# Mutations in a minibinder against an ArsR family transcriptional regulator

The target is an ArsR family transcriptional regulator from Termititenax.

Target sequence: MENCQSYVKFLRALASEERLAILEDLEQNGEINASKVENKFFMEQSTASHHLNVLFKAGIITPRKTGRNIYYHLNKDSLQNFYGDFLQALEQKKAQKKNAEKLAGSTLNPAIN

Starting binder sequence: ESEEEEEEEREELRLVARLMRLFRRLLPNLSEEDFIFLMVFFAKYVLGVTDEGFLEIIRRLVREQ

Every structure and outcome described here comes from computation, and none from a laboratory measurement.

Trial 1. The mutation p.Leu30Ile, in the loop between the binder's first and second helices, is favored by the calculation. Leucine rests against target Tyr83 and Leu87, whereas isoleucine makes no consistent contact in this model. Nearby, binder Glu33 gains a salt bridge to target Lys94. The benefit may therefore be indirect, with the β-branched side chain changing how the loop positions the second helix. The mutation is carried forward.

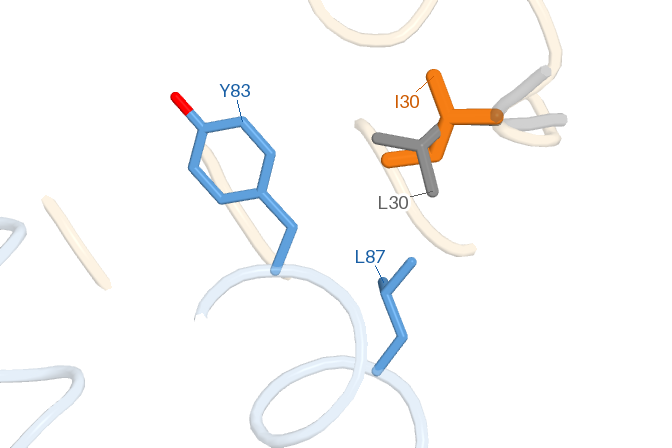
The site of p.Leu30Ile with target Tyr83 and Leu87; in the close-ups, the old side chain is gray, the new one orange and target residues blue. Each close-up shows one of several predicted models, with close polar atoms joined by dashes; the text counts only contacts that most of the models share.

Trial 2. In the same loop, p.Leu27Ile ranks far lower than the best design so far. Leu27 lies against target Tyr83, and with isoleucine the binder can no longer be placed on the target with confidence. The two side chains are similarly hydrophobic, so shape is the likely issue: branching next to the backbone may not suit this part of the loop. Leucine stays.

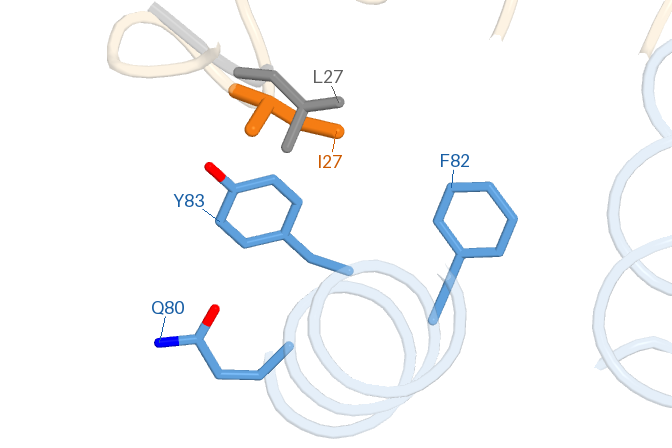
Binder mutation p.Leu27Ile near target Gln80, Phe82 and Tyr83.

Trial 3. The mutation p.Val46Asp, in the second helix, is predicted to diminish binding severely. Valine contacts target Leu11 and Arg12, while the aspartate variant yields no reliable binding arrangement. A neighboring arginine might seem a good partner for an acid, but the cost of stripping water from a carboxylate beside Leu11 probably outweighs any attraction. Valine is retained.

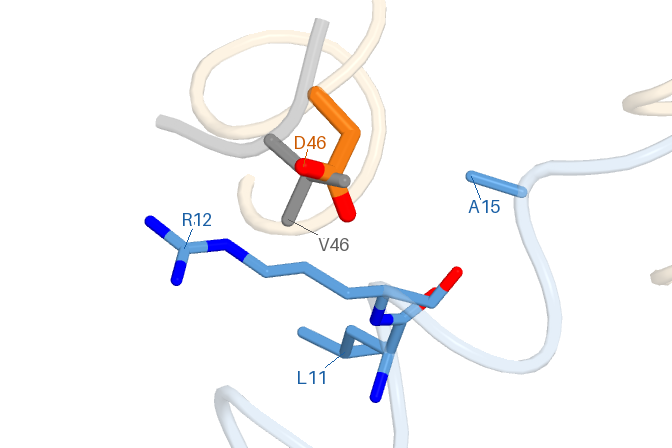
Binder mutation p.Val46Asp near target Leu11, Arg12 and Ala15.

Trial 4. In the first helix, p.Leu22Phe ranks about level with the best design so far. Leucine touches target Leu23, and the larger ring also reaches target Leu14 and Leu20. Elsewhere, binder Leu38 picks up target Phe82, but binder Phe42 loses target Leu14. The ring seems to redistribute hydrophobic packing without improving it, and the mutation is not adopted.

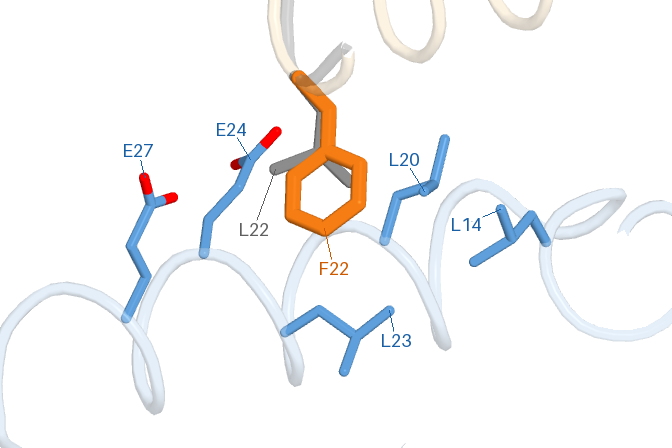
Binder mutation p.Leu22Phe with target Leu14, Leu20, Leu23, Glu24 and Glu27.

Trial 5. The calculation favors p.Phe37Glu, in the second helix. Phenylalanine lies against target Leu90 and Lys94; glutamate keeps only Leu90. Meanwhile, binder Arg18 gains a salt bridge to target Glu17, and binder Leu27 and Leu38 gain contacts with target Leu79 and Phe82, respectively. Removing the ring may let the binder settle better. A negative charge could also suit the vicinity of Lys94, although Glu37 forms no salt bridge with it. This mutation joins p.Leu30Ile in the best design so far.

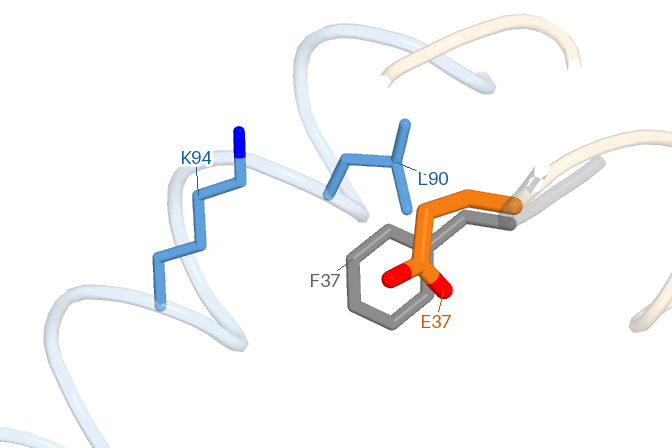
Binder mutation p.Phe37Glu beside target Leu90 and Lys94.

Trial 6. At the next position, p.Leu38Ile leaves the ranking essentially unchanged. Isoleucine preserves the contacts with target Phe82 and Phe86 but gives up target Leu11. Binder Arg14 and Leu26 gain packing against target Glu17 and Glu27, respectively, while binder Leu27 loses target Leu79. The aromatic pair appears to accept either aliphatic shape, and leucine remains in place.

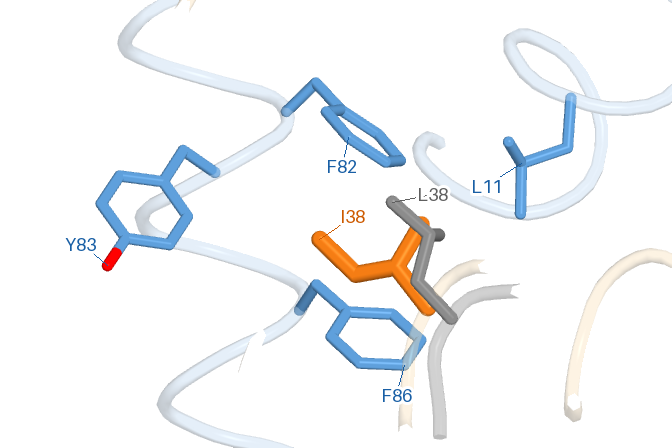
Binder mutation p.Leu38Ile among target Leu11, Phe82, Tyr83 and Phe86.

Trial 7. The mutation p.Phe23Ser, in the first helix, is strongly disfavored by the calculation. Phenylalanine sits against a hydrophobic cluster of target Leu11, Leu14 and Phe82, where serine has no lasting contact. Binder Arg18 also loses its salt bridge to target Glu17, and binder Asp34 parts from target Leu90 and Lys94. A small polar residue presumably leaves a cavity that loosens the wider interface. Phenylalanine stays.

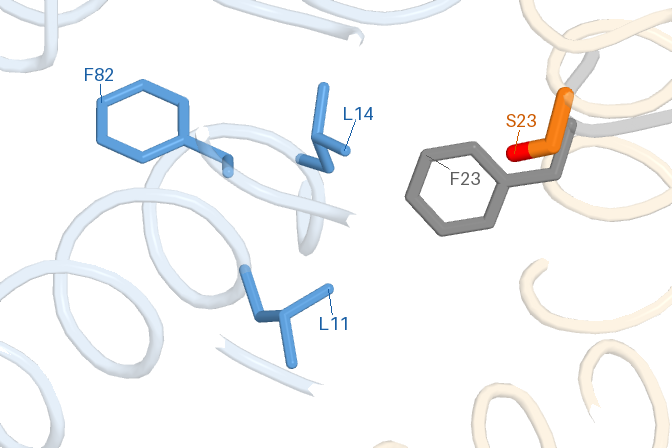
Binder mutation p.Phe23Ser with target Leu11, Leu14 and Phe82.

Trial 8. At the same site, p.Phe23Trp underperforms in silico, though less severely than serine. Tryptophan still meets target Leu11 and Leu14 but misses Phe82. Binder Leu38 loses target Leu11, and binder Asp34 loses target Leu90. Together, the two variants suggest a space that needs a hydrophobic occupant and fits a phenyl ring better than the bulkier indole. Phe23 is again kept.

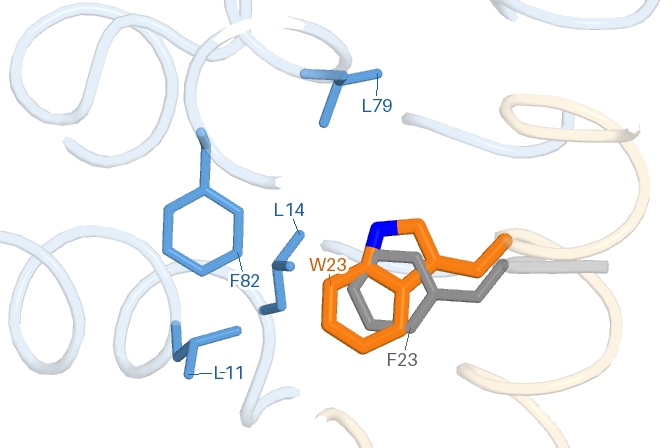
Binder mutation p.Phe23Trp with target Leu11, Leu14, Leu79 and Phe82.

Trial 9. The mutation p.Arg25Ala, late in the first helix, is predicted to be harmless but brings no gain. Arginine both touches target Glu27 and forms a salt bridge with it; alanine keeps only the packing. The ion pair seems to contribute little, as is common when water competes for the charges. The best design so far keeps its arginine.

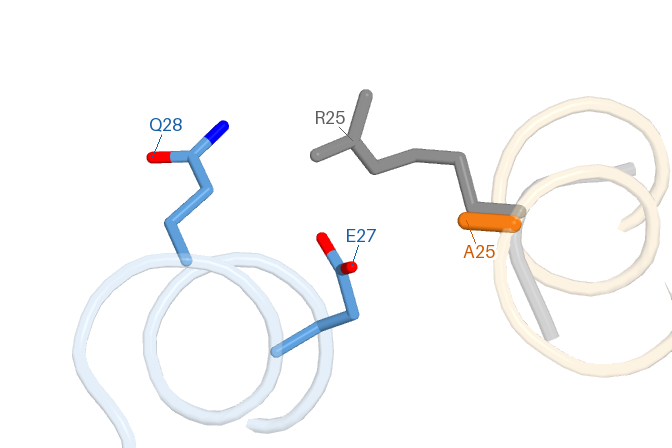
Binder mutation p.Arg25Ala near target Glu27 and Gln28.

Trial 10. The first-helix pair p.Arg14Asn + p.Arg18Ile makes no appreciable difference in silico. At binder position 14, a salt bridge to target Glu17 becomes a hydrogen bond. Arg18 bridges to target Glu17 and Glu24 and lies along Leu20, Ala21 and Glu24, whereas isoleucine retains only Leu20. Binder Arg21 forms a new salt bridge to Glu24, while binder Asp34 loses target Leu90 and Lys94. The replacement polar contacts may compensate, but the effects of the two mutations cannot be separated. Neither is adopted.

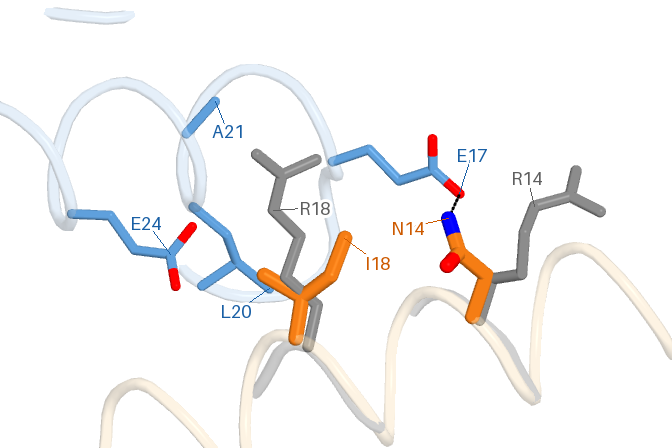
Binder mutations p.Arg14Asn + p.Arg18Ile with target Glu17, Leu20, Ala21 and Glu24.

Trial 11. In the second helix, p.Leu38Met + p.Phe42Tyr is predicted to boost binding. Methionine keeps target Phe82 and Phe86 while losing Leu11. Tyrosine preserves the ring's contacts with target Leu11, Leu14 and Ala15, and adds a hydrogen bond to the backbone of Leu14. Binder Leu47 gains target Ala15, while binder Leu15 loses target Leu20 and binder Asp34 loses target Leu90. A hydrogen bond added within existing packing is a plausible benefit, as is flexible methionine against aromatic rings, but neither mutation is tested alone. Both are carried forward.

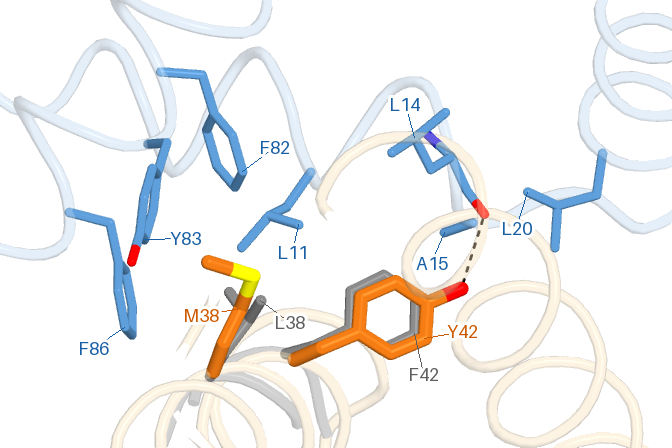
Binder mutations p.Leu38Met + p.Phe42Tyr with target Leu11, Leu14, Ala15, Leu20, Phe82, Tyr83 and Phe86.

Trial 12. Applied to the updated design, p.Val46Asp ranks far lower. As in trial 3, valine's packing against target Leu11 and Arg12 gives way to a complex that cannot be modelled confidently. The same result in both backgrounds supports the inference that this site needs a nonpolar surface. Valine stays.

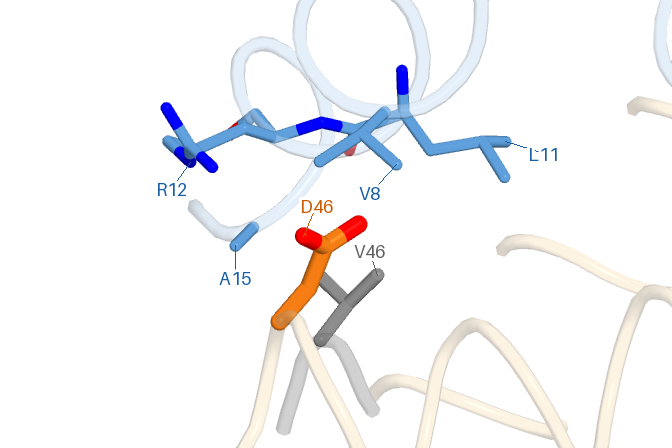
Binder mutation p.Val46Asp near target Val8, Leu11, Arg12 and Ala15.

Trial 13. Near the start of the second helix, p.Asp34His is neutral in the calculation. Aspartate and histidine both touch target Leu87. Asp34 has no salt bridge to lose in this design, which may explain why its negative charge is dispensable. The mutation is not kept.

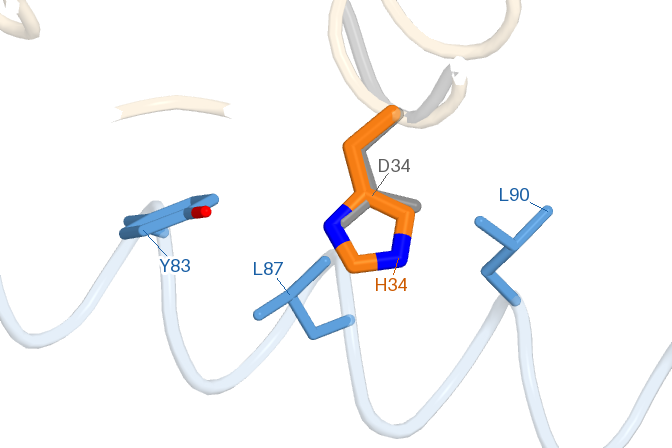
Binder mutation p.Asp34His with target Tyr83, Leu87 and Leu90.

Trial 14. On the best design so far, p.Leu22Phe is predicted to be harmful. Leucine now contacts target Leu23, Glu24 and Glu27, while phenylalanine touches only Leu23, without the extra reach seen in trial 4. Binder Arg18 loses its salt bridge to target Glu17, and binder Arg25 loses its packing against Glu27. The intervening mutations may have seated this helix in a way that leaves less room for a ring, so a previously neutral substitution now carries a cost. Leucine is retained.

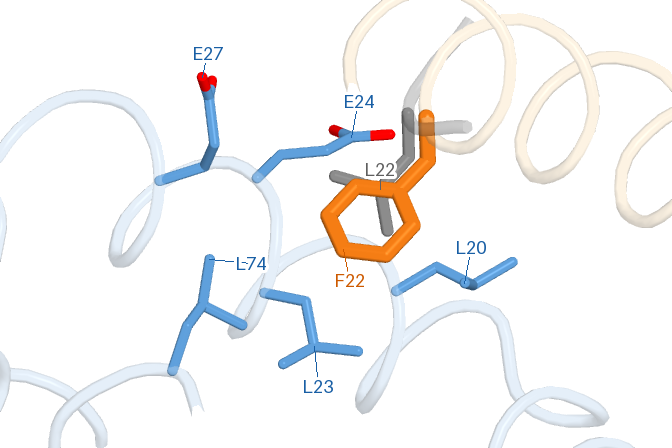
Binder mutation p.Leu22Phe with target Leu20, Leu23, Glu24, Glu27 and Leu74.

Trial 15. The mutation p.Glu3Pro has no clear effect on the ranking. Neither residue makes a consistent contact with the target. Proline usually disrupts helices, but it is often tolerated in the opening turn, where this position lies. Glutamate remains.

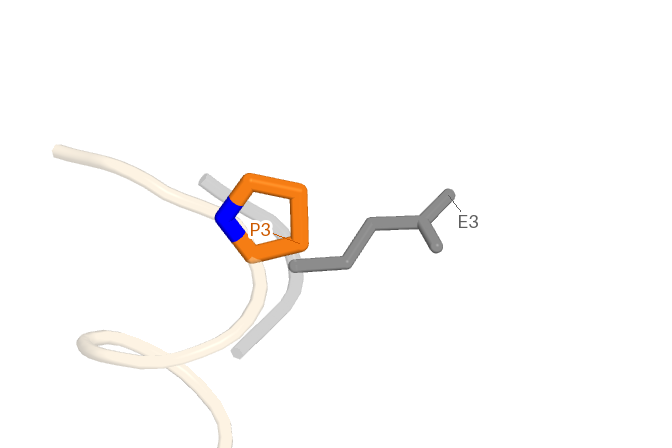
Binder mutation p.Glu3Pro, with no target residue close enough to be drawn.

Trial 16. In the binder's loop, p.Ser31Thr performs much like the best design so far. Both side chains only graze target Tyr83. Threonine preserves the hydroxyl, and its added methyl group apparently finds little to pack against. Serine is kept.

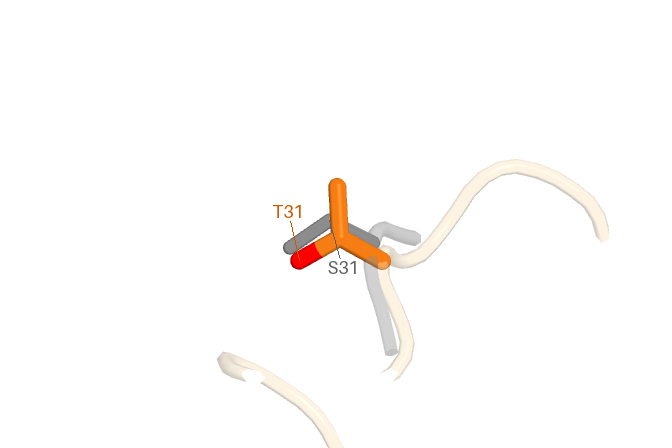
Binder mutation p.Ser31Thr, shown without any target residue because none is near enough.

Trial 17. The mutation p.Leu22Asn underperforms by a wide margin in silico. Asparagine touches target Glu24 and forms a hydrogen bond to it, but loses leucine's contacts with target Leu23 and Glu27. The salt bridge from binder Arg18 to target Glu17 also disappears, as does the contact between binder Leu47 and target Ala15. The hydrogen bond seems a poor substitute for covering Leu23, which both leucine and phenylalanine do. Leucine stays.

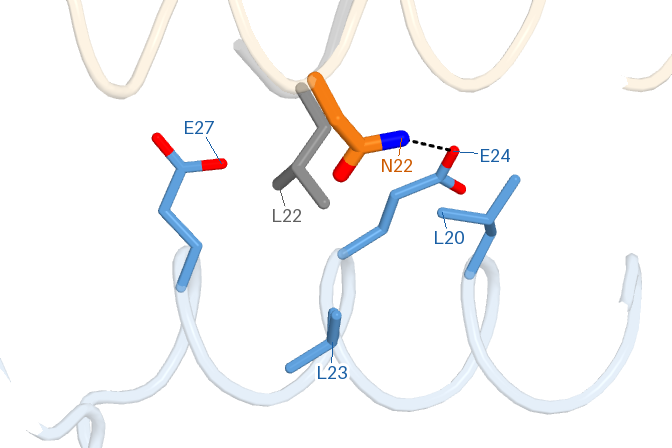
Binder mutation p.Leu22Asn with target Leu20, Leu23, Glu24 and Glu27.

The best design overall is that of trial 11, carrying p.Leu30Ile + p.Phe37Glu + p.Leu38Met + p.Phe42Tyr. It ranks far higher than the starting binder, and its interface is predicted with confidence.

Final binder sequence: ESEEEEEEEREELRLVARLMRLFRRLLPNISEEDFIEMMVFYAKYVLGVTDEGFLEIIRRLVREQ

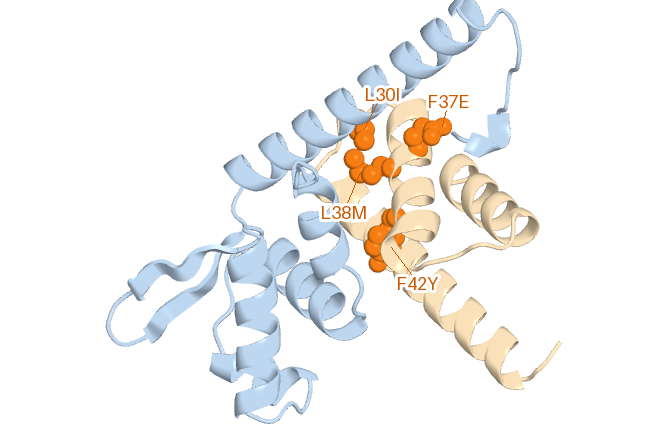
The whole final complex, with the target pale blue, the binder pale orange and the side chains that differ from the start as orange spheres.

The predictions favor a binder that covers the target's hydrophobic surface with closely fitting side chains. The most sensitive binder positions tested are Phe23 against target Leu11, Leu14 and Phe82; Leu22 against target Leu23; Leu27 against target Leu79 and Tyr83; and Val46 against target Leu11 and Arg12. Binder Leu15, Leu19 and Phe41 add further packing, though their importance is untested.

Around this core, the calculation favors methionine at binder position 38, facing target Phe82 and Phe86, together with tyrosine at 42, which hydrogen bonds to the backbone of target Leu14. It also prefers glutamate to phenylalanine at 37, and isoleucine to leucine at 30, where the side chain touches target Tyr83 in the final model. Binder arginines complement target Glu17, Glu24 and Glu27, but these salt bridges appear replaceable or dispensable. Binder positions 3, 31 and 34 tolerate the substitutions tried.

The changes to avoid, according to the predictions, are polar or charged residues at binder positions 22, 23 and 46, bulkier rings at 22 and 23, and β-branched isoleucine at 27.